Fitting a nanobody to a bacterial regulatory protein

The starting design is a 122-residue nanobody that sits across loops, strands and helices of its target, a bacterial regulatory protein, possibly one domain of it.

Target sequence: MRQKLLHTGFSNYVLIDKIIAIMNSDSAPVKRMIINGKKDGNVLDVTHGRKTKSVIVLENRQLLLSAINTDKLAERISKELIVSREEEGKNV

Starting design: QVQLQESGGGLVQAGGSLRLSCAVSGSVYYIDVMGWYRQAPGKQREFVASIASGGGTNYRDSVKGRFTISRDNAKNTVYLQMNSLKPEDTAVYYCNAEAWLKDDDDDEEDYWGQGTQVTVSS

Structure prediction before any mutation:
């Protein structure tokens, strides 16, 4: 059984099957979620001082703050889920 | 500005080897991921291999065991050692760097080289 990992920046990884949601950090509701999460001690900040671009909601309800935008994270997820399975197909 | 300079492409017979290099220059704050993609005529660009600054690697399944990515962080240079080459490896290989610039810390951006042709004849 292969575990698939999402690189969230600065060599920090999360297990893809433990991700509930990936949200753009630009909206007021998401920014409020971050503020409330910080007050509750529920935030894992892995931005390394760069601007927060995304919020990754984990199964344990922790919020991981990443400096990688959501389009890039989605691209990284697609590489993890697709590339290793499709290369053997002749039907393409 | 950031520049990526690829080298090492060429023509090789099936079963042969090539080593690609790519150096990143310019006002870079942090190069988070370096990697290689390739595009054959009439096909979409596809991922080949990547390496994070901490050394974590990822490979397309069809190249595992044949290709090895490595990185020299001091030189901002990534390498792709390609062994046991097959005709289906024929493509333009593009170097990629996912990096923040010194003067613009808003988004990590993708930077690309101009590509180097790899042709594997049977």
């Amino acid at each position: 059984m292969r575990q698939k990992l999402l690189h969230t920046g600065f060599s920090n990884y999360v297990l893809i099957d433990k991700i509930i949601a990936i949200m753009n950090s630009d909206s007021a509701p998401v920014k409020r979620m971050i503020i409330n999460g910080k007050k509750d001690g529920n935030v894992l900040d892995v931005t390394h001082g760069r601007k927060t671009k995304s919020v990754i909601v984990l199964e344990n309800r922790q919020l991981l703050l990443s400096a990688i935008n959501t389009d890039k994270l989605a691209e990284r997820i697609s590489k993890e889920l697709i590339v290793s399975r499709e290369e053997e197909g002749k039907n393409v | 500005q950031v520049q990526l300079q690829e080298s090492g492409g060429g023509l090789v017979q099936a079963g042969g080897s090539l080593r690609l290099s790519c150096a990143v220059s310019g006002s870079v704050y942090y190069i988070d991921v370096m990697g290689w993609y390739r595009q054959a005529p009439g096909k979409q660009r596809e991922f080949v291999a990547s390496i994070a600054s901490g050394g974590g690697t990822n490979y397309r399944d069809s190249v595992k065991g044949r290709f090895t990515i490595s990185r020299d962080n001091a030189k901002n240079t990534v390498y792709l050692q390609m062994n046991s080459l097959k005709p289906e490896d024929t493509a333009v290989y593009y170097c990629n760097a996912e990096a923040w610039l010194k003067d613009d810390d808003d988004d990590e951006e993708d930077y690309w080289g101009q590509g180097t042709q790899v042709t594997v004849s049977s």

Numbering is sequential along each chain, with no antibody scheme, and residues are the binder's unless called the target's. In CDR1, the first binding loop, Y29 and Y30 lean on target R50 and F10. CDR2 reaches target S11 and E80, while the acidic CDR3 faces target K53, K72 and R76. All structures and binding effects here are computed, not measured. Each variant is compared with the incumbent, the best design so far.

Is the D32K variant worth synthesizing for tighter binding?

Result: No, it is predicted to bind far worse. D32 rests on target G9, hydrogen-bonds to the backbone of target F10 and forms a salt bridge with target R76. The variant cannot be placed reliably, plausibly because lysine brings a positive charge toward that arginine.

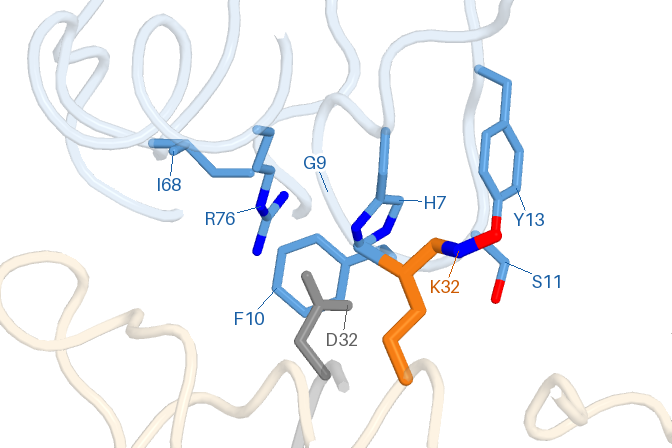
D32K near target G9, F10 and R76, with the old side chain gray, the new one orange and target residues blue. Dashes in these pictures mark polar contacts in a single prediction; only those that persist from model to model count as bonds in the text.

How would you describe the impact of Y29F, Y30L, E98T and D105G on binding?

Result: Strongly negative, by prediction. The tyrosines lie against target R50 and F10, E98 pairs with target R76, and D105 is peripheral. No dependable binding position emerges, and the damage cannot be assigned to one substitution.

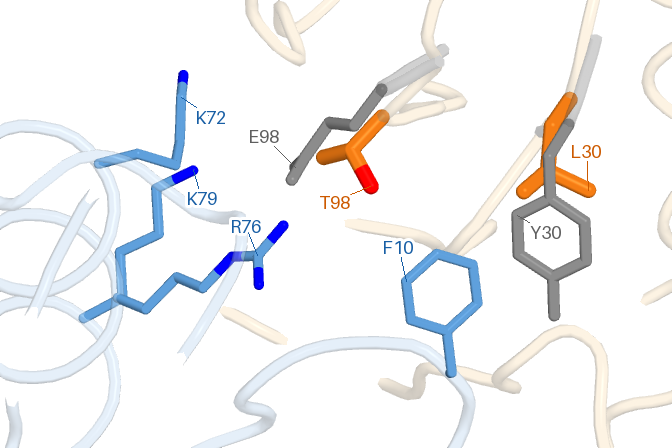
E98T and Y30L with target F10, K72 and R76.

Can Y30V, D32I, S53G and N58K together be regarded as beneficial for engaging the target?

Result: No, they are predicted to be highly detrimental. They replace side chains meeting target G9, F10, S11, R76 and E80. The variant's placement is too uncertain to show what each replacement does.

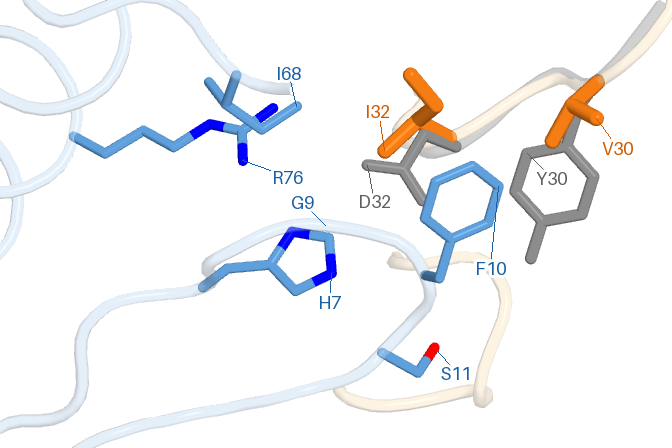
D32I and Y30V, laid onto the earlier design's pose, near target G9, F10 and R76.

Is D105S worth making if the goal is tighter binding?

Result: Probably not; predicted binding looks unchanged. D105 only grazes target R50 and K51, and serine makes no lasting contact, so this charge seems to contribute little.

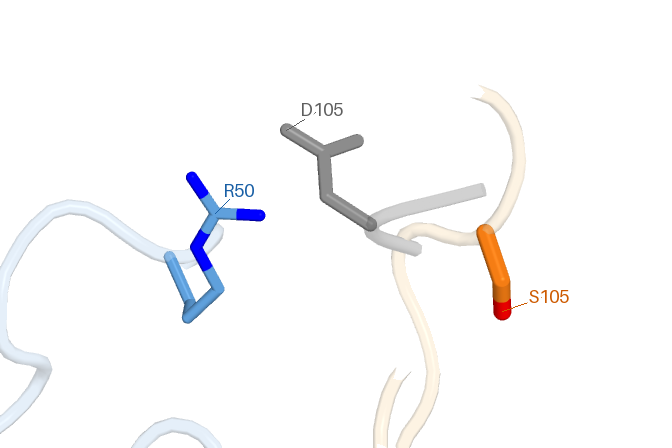
D105S beside target R50.

What impact do V33I, S53D, W100F and D104E have on binding?

Result: A large positive one is predicted, and all four enter the new incumbent. I33 settles against target H7 and R76, which valine hardly reaches. Where serine only brushes target S11, D53 hydrogen-bonds to its side chain and backbone, and to target H7. F100 keeps tryptophan's contacts with target F10, R50 and A67 but gives up target I68, and E104 gains a contact with target R50.

Hydrogen bonds from G54 to target S11 and from N58 to target E80 disappear. The new packing and bonds plausibly outweigh these losses, though this variant cannot divide the credit.

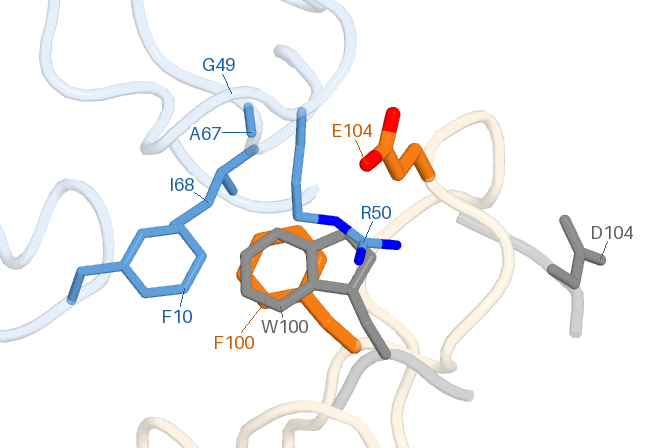
W100F and D104E with target F10, R50, A67 and I68.

Can E98D be regarded as beneficial?

Result: No, it is computed to be highly detrimental. Both acids form salt bridges with target K72 and R76, but elsewhere D53 loses its bonds to target H7 and the target S11 backbone, while G54 regains its bond. The shorter side chain may need a less favorable fit to reach the same partners.

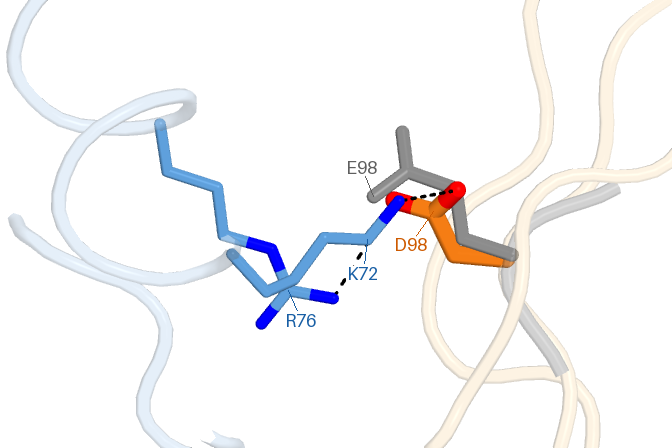
E98D with target K72 and R76.

Is the G56I variant worth synthesizing?

Result: Yes, it is predicted to bind better and becomes the incumbent. Glycine offers no stable contact from this CDR2 position, whereas isoleucine lies against target Y13. Covering part of that aromatic ring with a nonpolar side chain probably explains the gain.

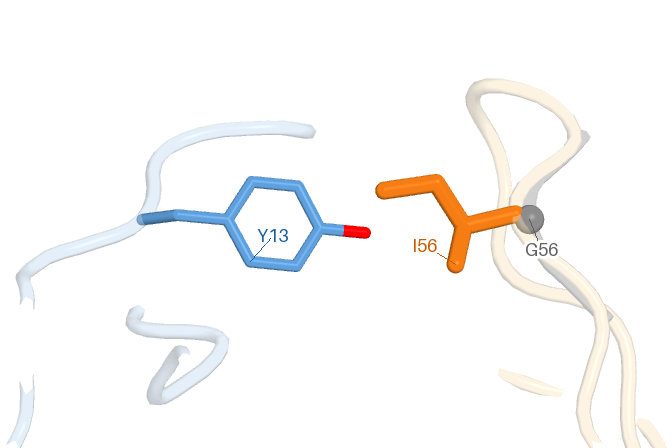
G56I beside target Y13.

How would you describe the impact of D53Q?

Result: Strongly negative, by prediction. Aspartate's hydrogen bonds to target H7 and S11 give way to a glancing contact with the serine, and framework D61 loses its salt bridge to target K90. Glutamine, longer and neutral, apparently cannot stand in for a compact, charged hydrogen-bond acceptor.

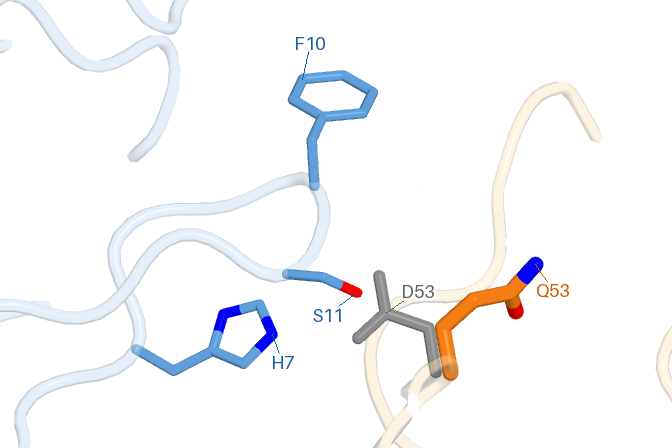
D53Q with target H7, F10 and S11.

Can Y30L, D53R, E98G and E108D be counted as beneficial?

Result: No, the expected effect is highly detrimental. They alter the ring on target F10, the acid bonded to target H7 and S11, and both acids paired with target R76. No trustworthy complex is predicted, perhaps because several anchors change at once.

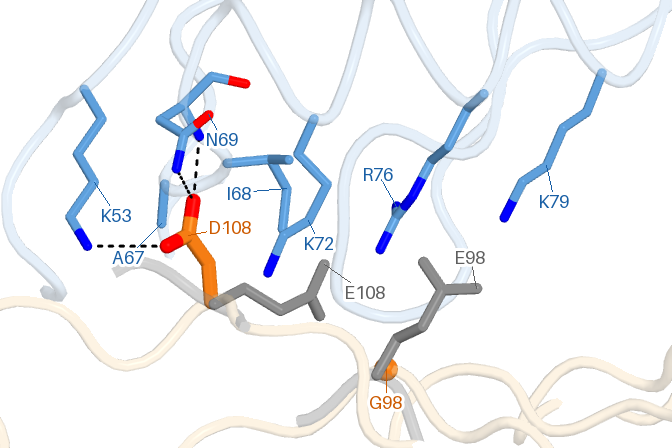
E108D and E98G near target I68, K72 and R76.

Is E98D worth synthesizing now that the incumbent carries I56?

Result: No, it is expected to bind worse. Aspartate keeps both the packing on target K72 and the salt bridges to target K72 and R76, so the contacts do not explain the loss. Two setbacks suggest that length matters here as well as charge.

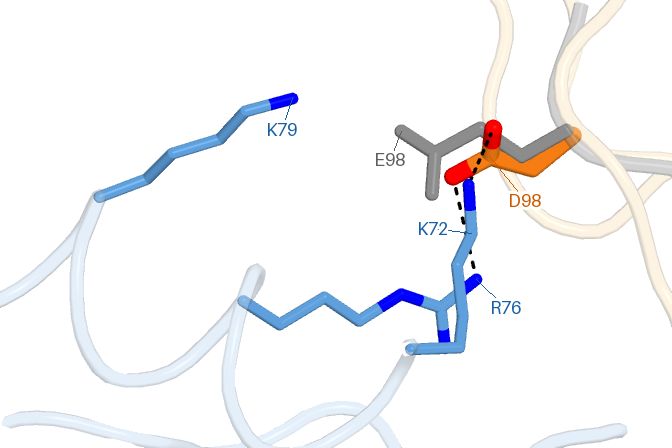
E98D with target K72, R76 and K79.

What is the impact of D32N, E98V, E104D and D106N?

Result: Negative, the prediction says. N32 preserves aspartate's contacts with target H7, G9 and F10, and a backbone hydrogen bond to target R50 appears at position 104 as one vanishes at 106. Valine forfeits the salt bridges to target K72 and R76, a plausible cause, although it is not isolated and contacts with target N69 and K90 also go.

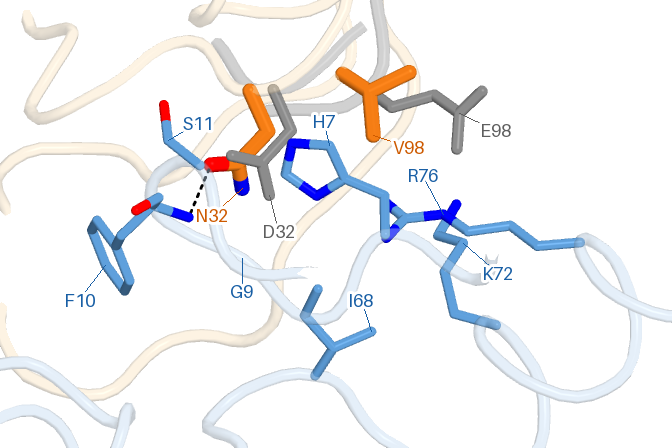
D32N and E98V with target H7, F10, K72 and R76.

Can D53H be regarded as beneficial for engagement?

Result: No, it is predicted to be detrimental. Like glutamine, histidine merely skims target S11 and loses the hydrogen bonds to target H7 and S11. This strengthens the inference that the site prefers a small acid.

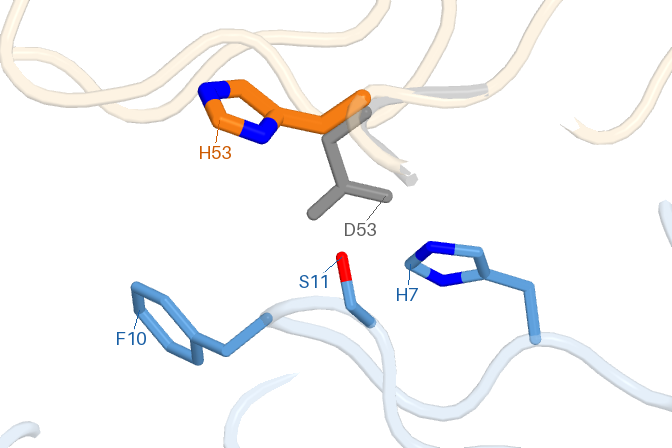
D53H with target H7, F10 and S11.

Is N58K alone worth making for tighter binding?

Result: Yes, modelled binding improves, and it joins the incumbent. Asparagine now scarcely reaches target E80, while the longer, positive lysine forms a salt bridge with it. That apparently outweighs D61 losing its pairing with target K90. N58K also belongs to an earlier losing group, which shows how a group can conceal a useful substitution.

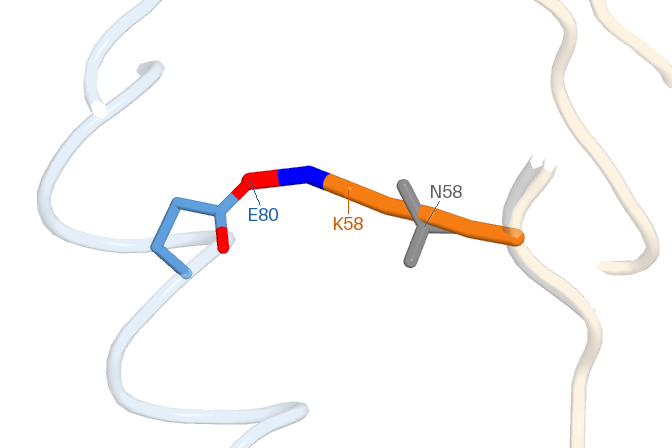
N58K beside target E80.

How would you describe the impact of restoring tryptophan with F100W?

Result: Negative, by prediction. Tryptophan adds target I68 to phenylalanine's contacts, while the backbones of E104 and D106 lose hydrogen bonds to target K51 and R50. The larger ring may fit less comfortably despite touching more.

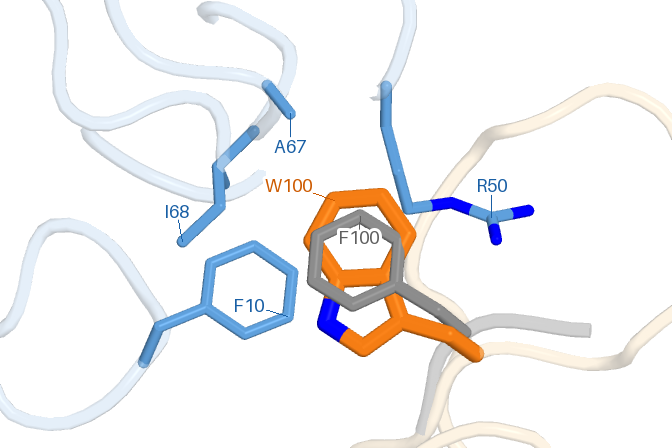
F100W among target F10, R50, A67 and I68.

Can F100M be regarded as beneficial?

Result: No, it is predicted to be inconsequential, and F100 stays. Methionine keeps target F10 and trades target R50 and A67 for target I68. The same backbone bonds disappear as with tryptophan, though new bonds form to target S11 and K51. Their loss alone therefore seems insufficient to explain tryptophan's result, and bulk may matter more.

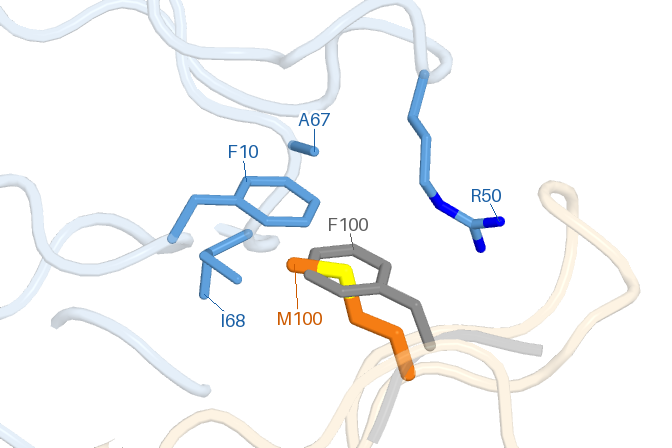
F100M among target F10, R50, A67 and I68.

Is a variant with E98L, L101M, E109I and D110T worth synthesizing?

Result: No, it is expected to bind far worse. L98 loses the salt bridges to target K72 and R76, and T110 reduces another with target K72 to a hydrogen bond. M101 keeps the backbone bond to target R50, I109 drops a faint contact, and D107 leaves target N69. Removing acids from opposite a basic helix is the likeliest explanation.

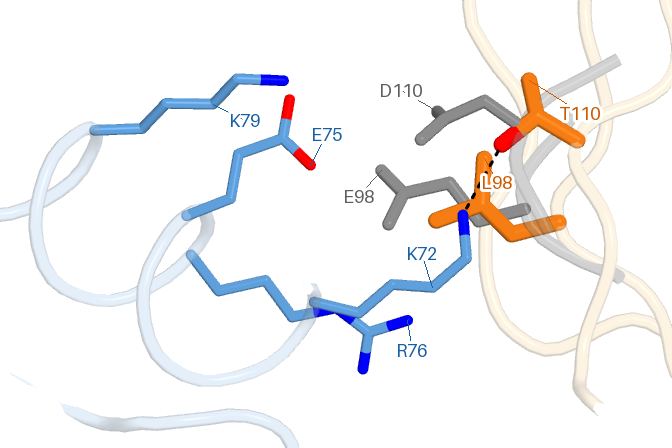
E98L and D110T with target K72, E75 and R76.

The best design overall carries V33I, S53D, G56I, N58K, W100F and D104E. It is predicted to bind far better than the start, with a confidently modelled interface.

Final sequence: QVQLQESGGGLVQAGGSLRLSCAVSGSVYYIDIMGWYRQAPGKQREFVASIADGGITKYRDSVKGRFTISRDNAKNTVYLQMNSLKPEDTAVYYCNAEAFLKDEDDDEEDYWGQGTQVTVSS

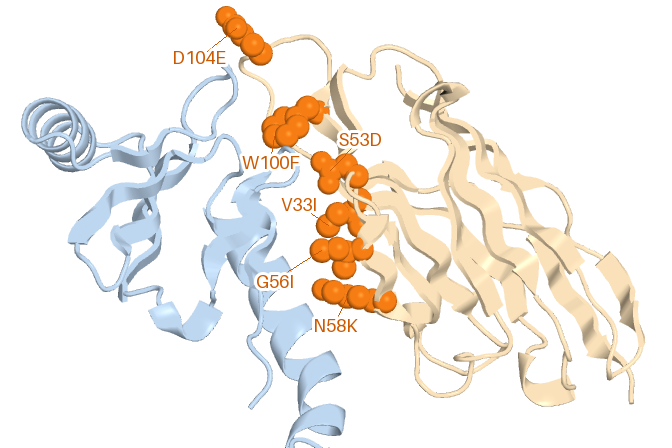
The final complex, with the target pale blue, the binder pale orange and side chains that differ from the start as orange spheres.

For this target, the predictions favor acids facing its K72 and R76: glutamate specifically at binder position 98, accompanied by E108 and D110. In CDR2 they favor aspartate at 53 for target H7 and S11, a nonpolar side chain such as isoleucine at 56 for target Y13, and lysine at 58 for target E80. Around target F10 they favor phenylalanine or methionine at 100, alongside Y29, Y30 and D32, although the tyrosines are never tested alone. Much of the CDR3 tip meets target R50, K51 and K53 through its backbone, and position 105 tolerates serine.

The predictions disfavor lysine at 32, glutamine or histidine at 53, tryptophan at 100, aspartate at 98, and combinations that remove the charge at 98.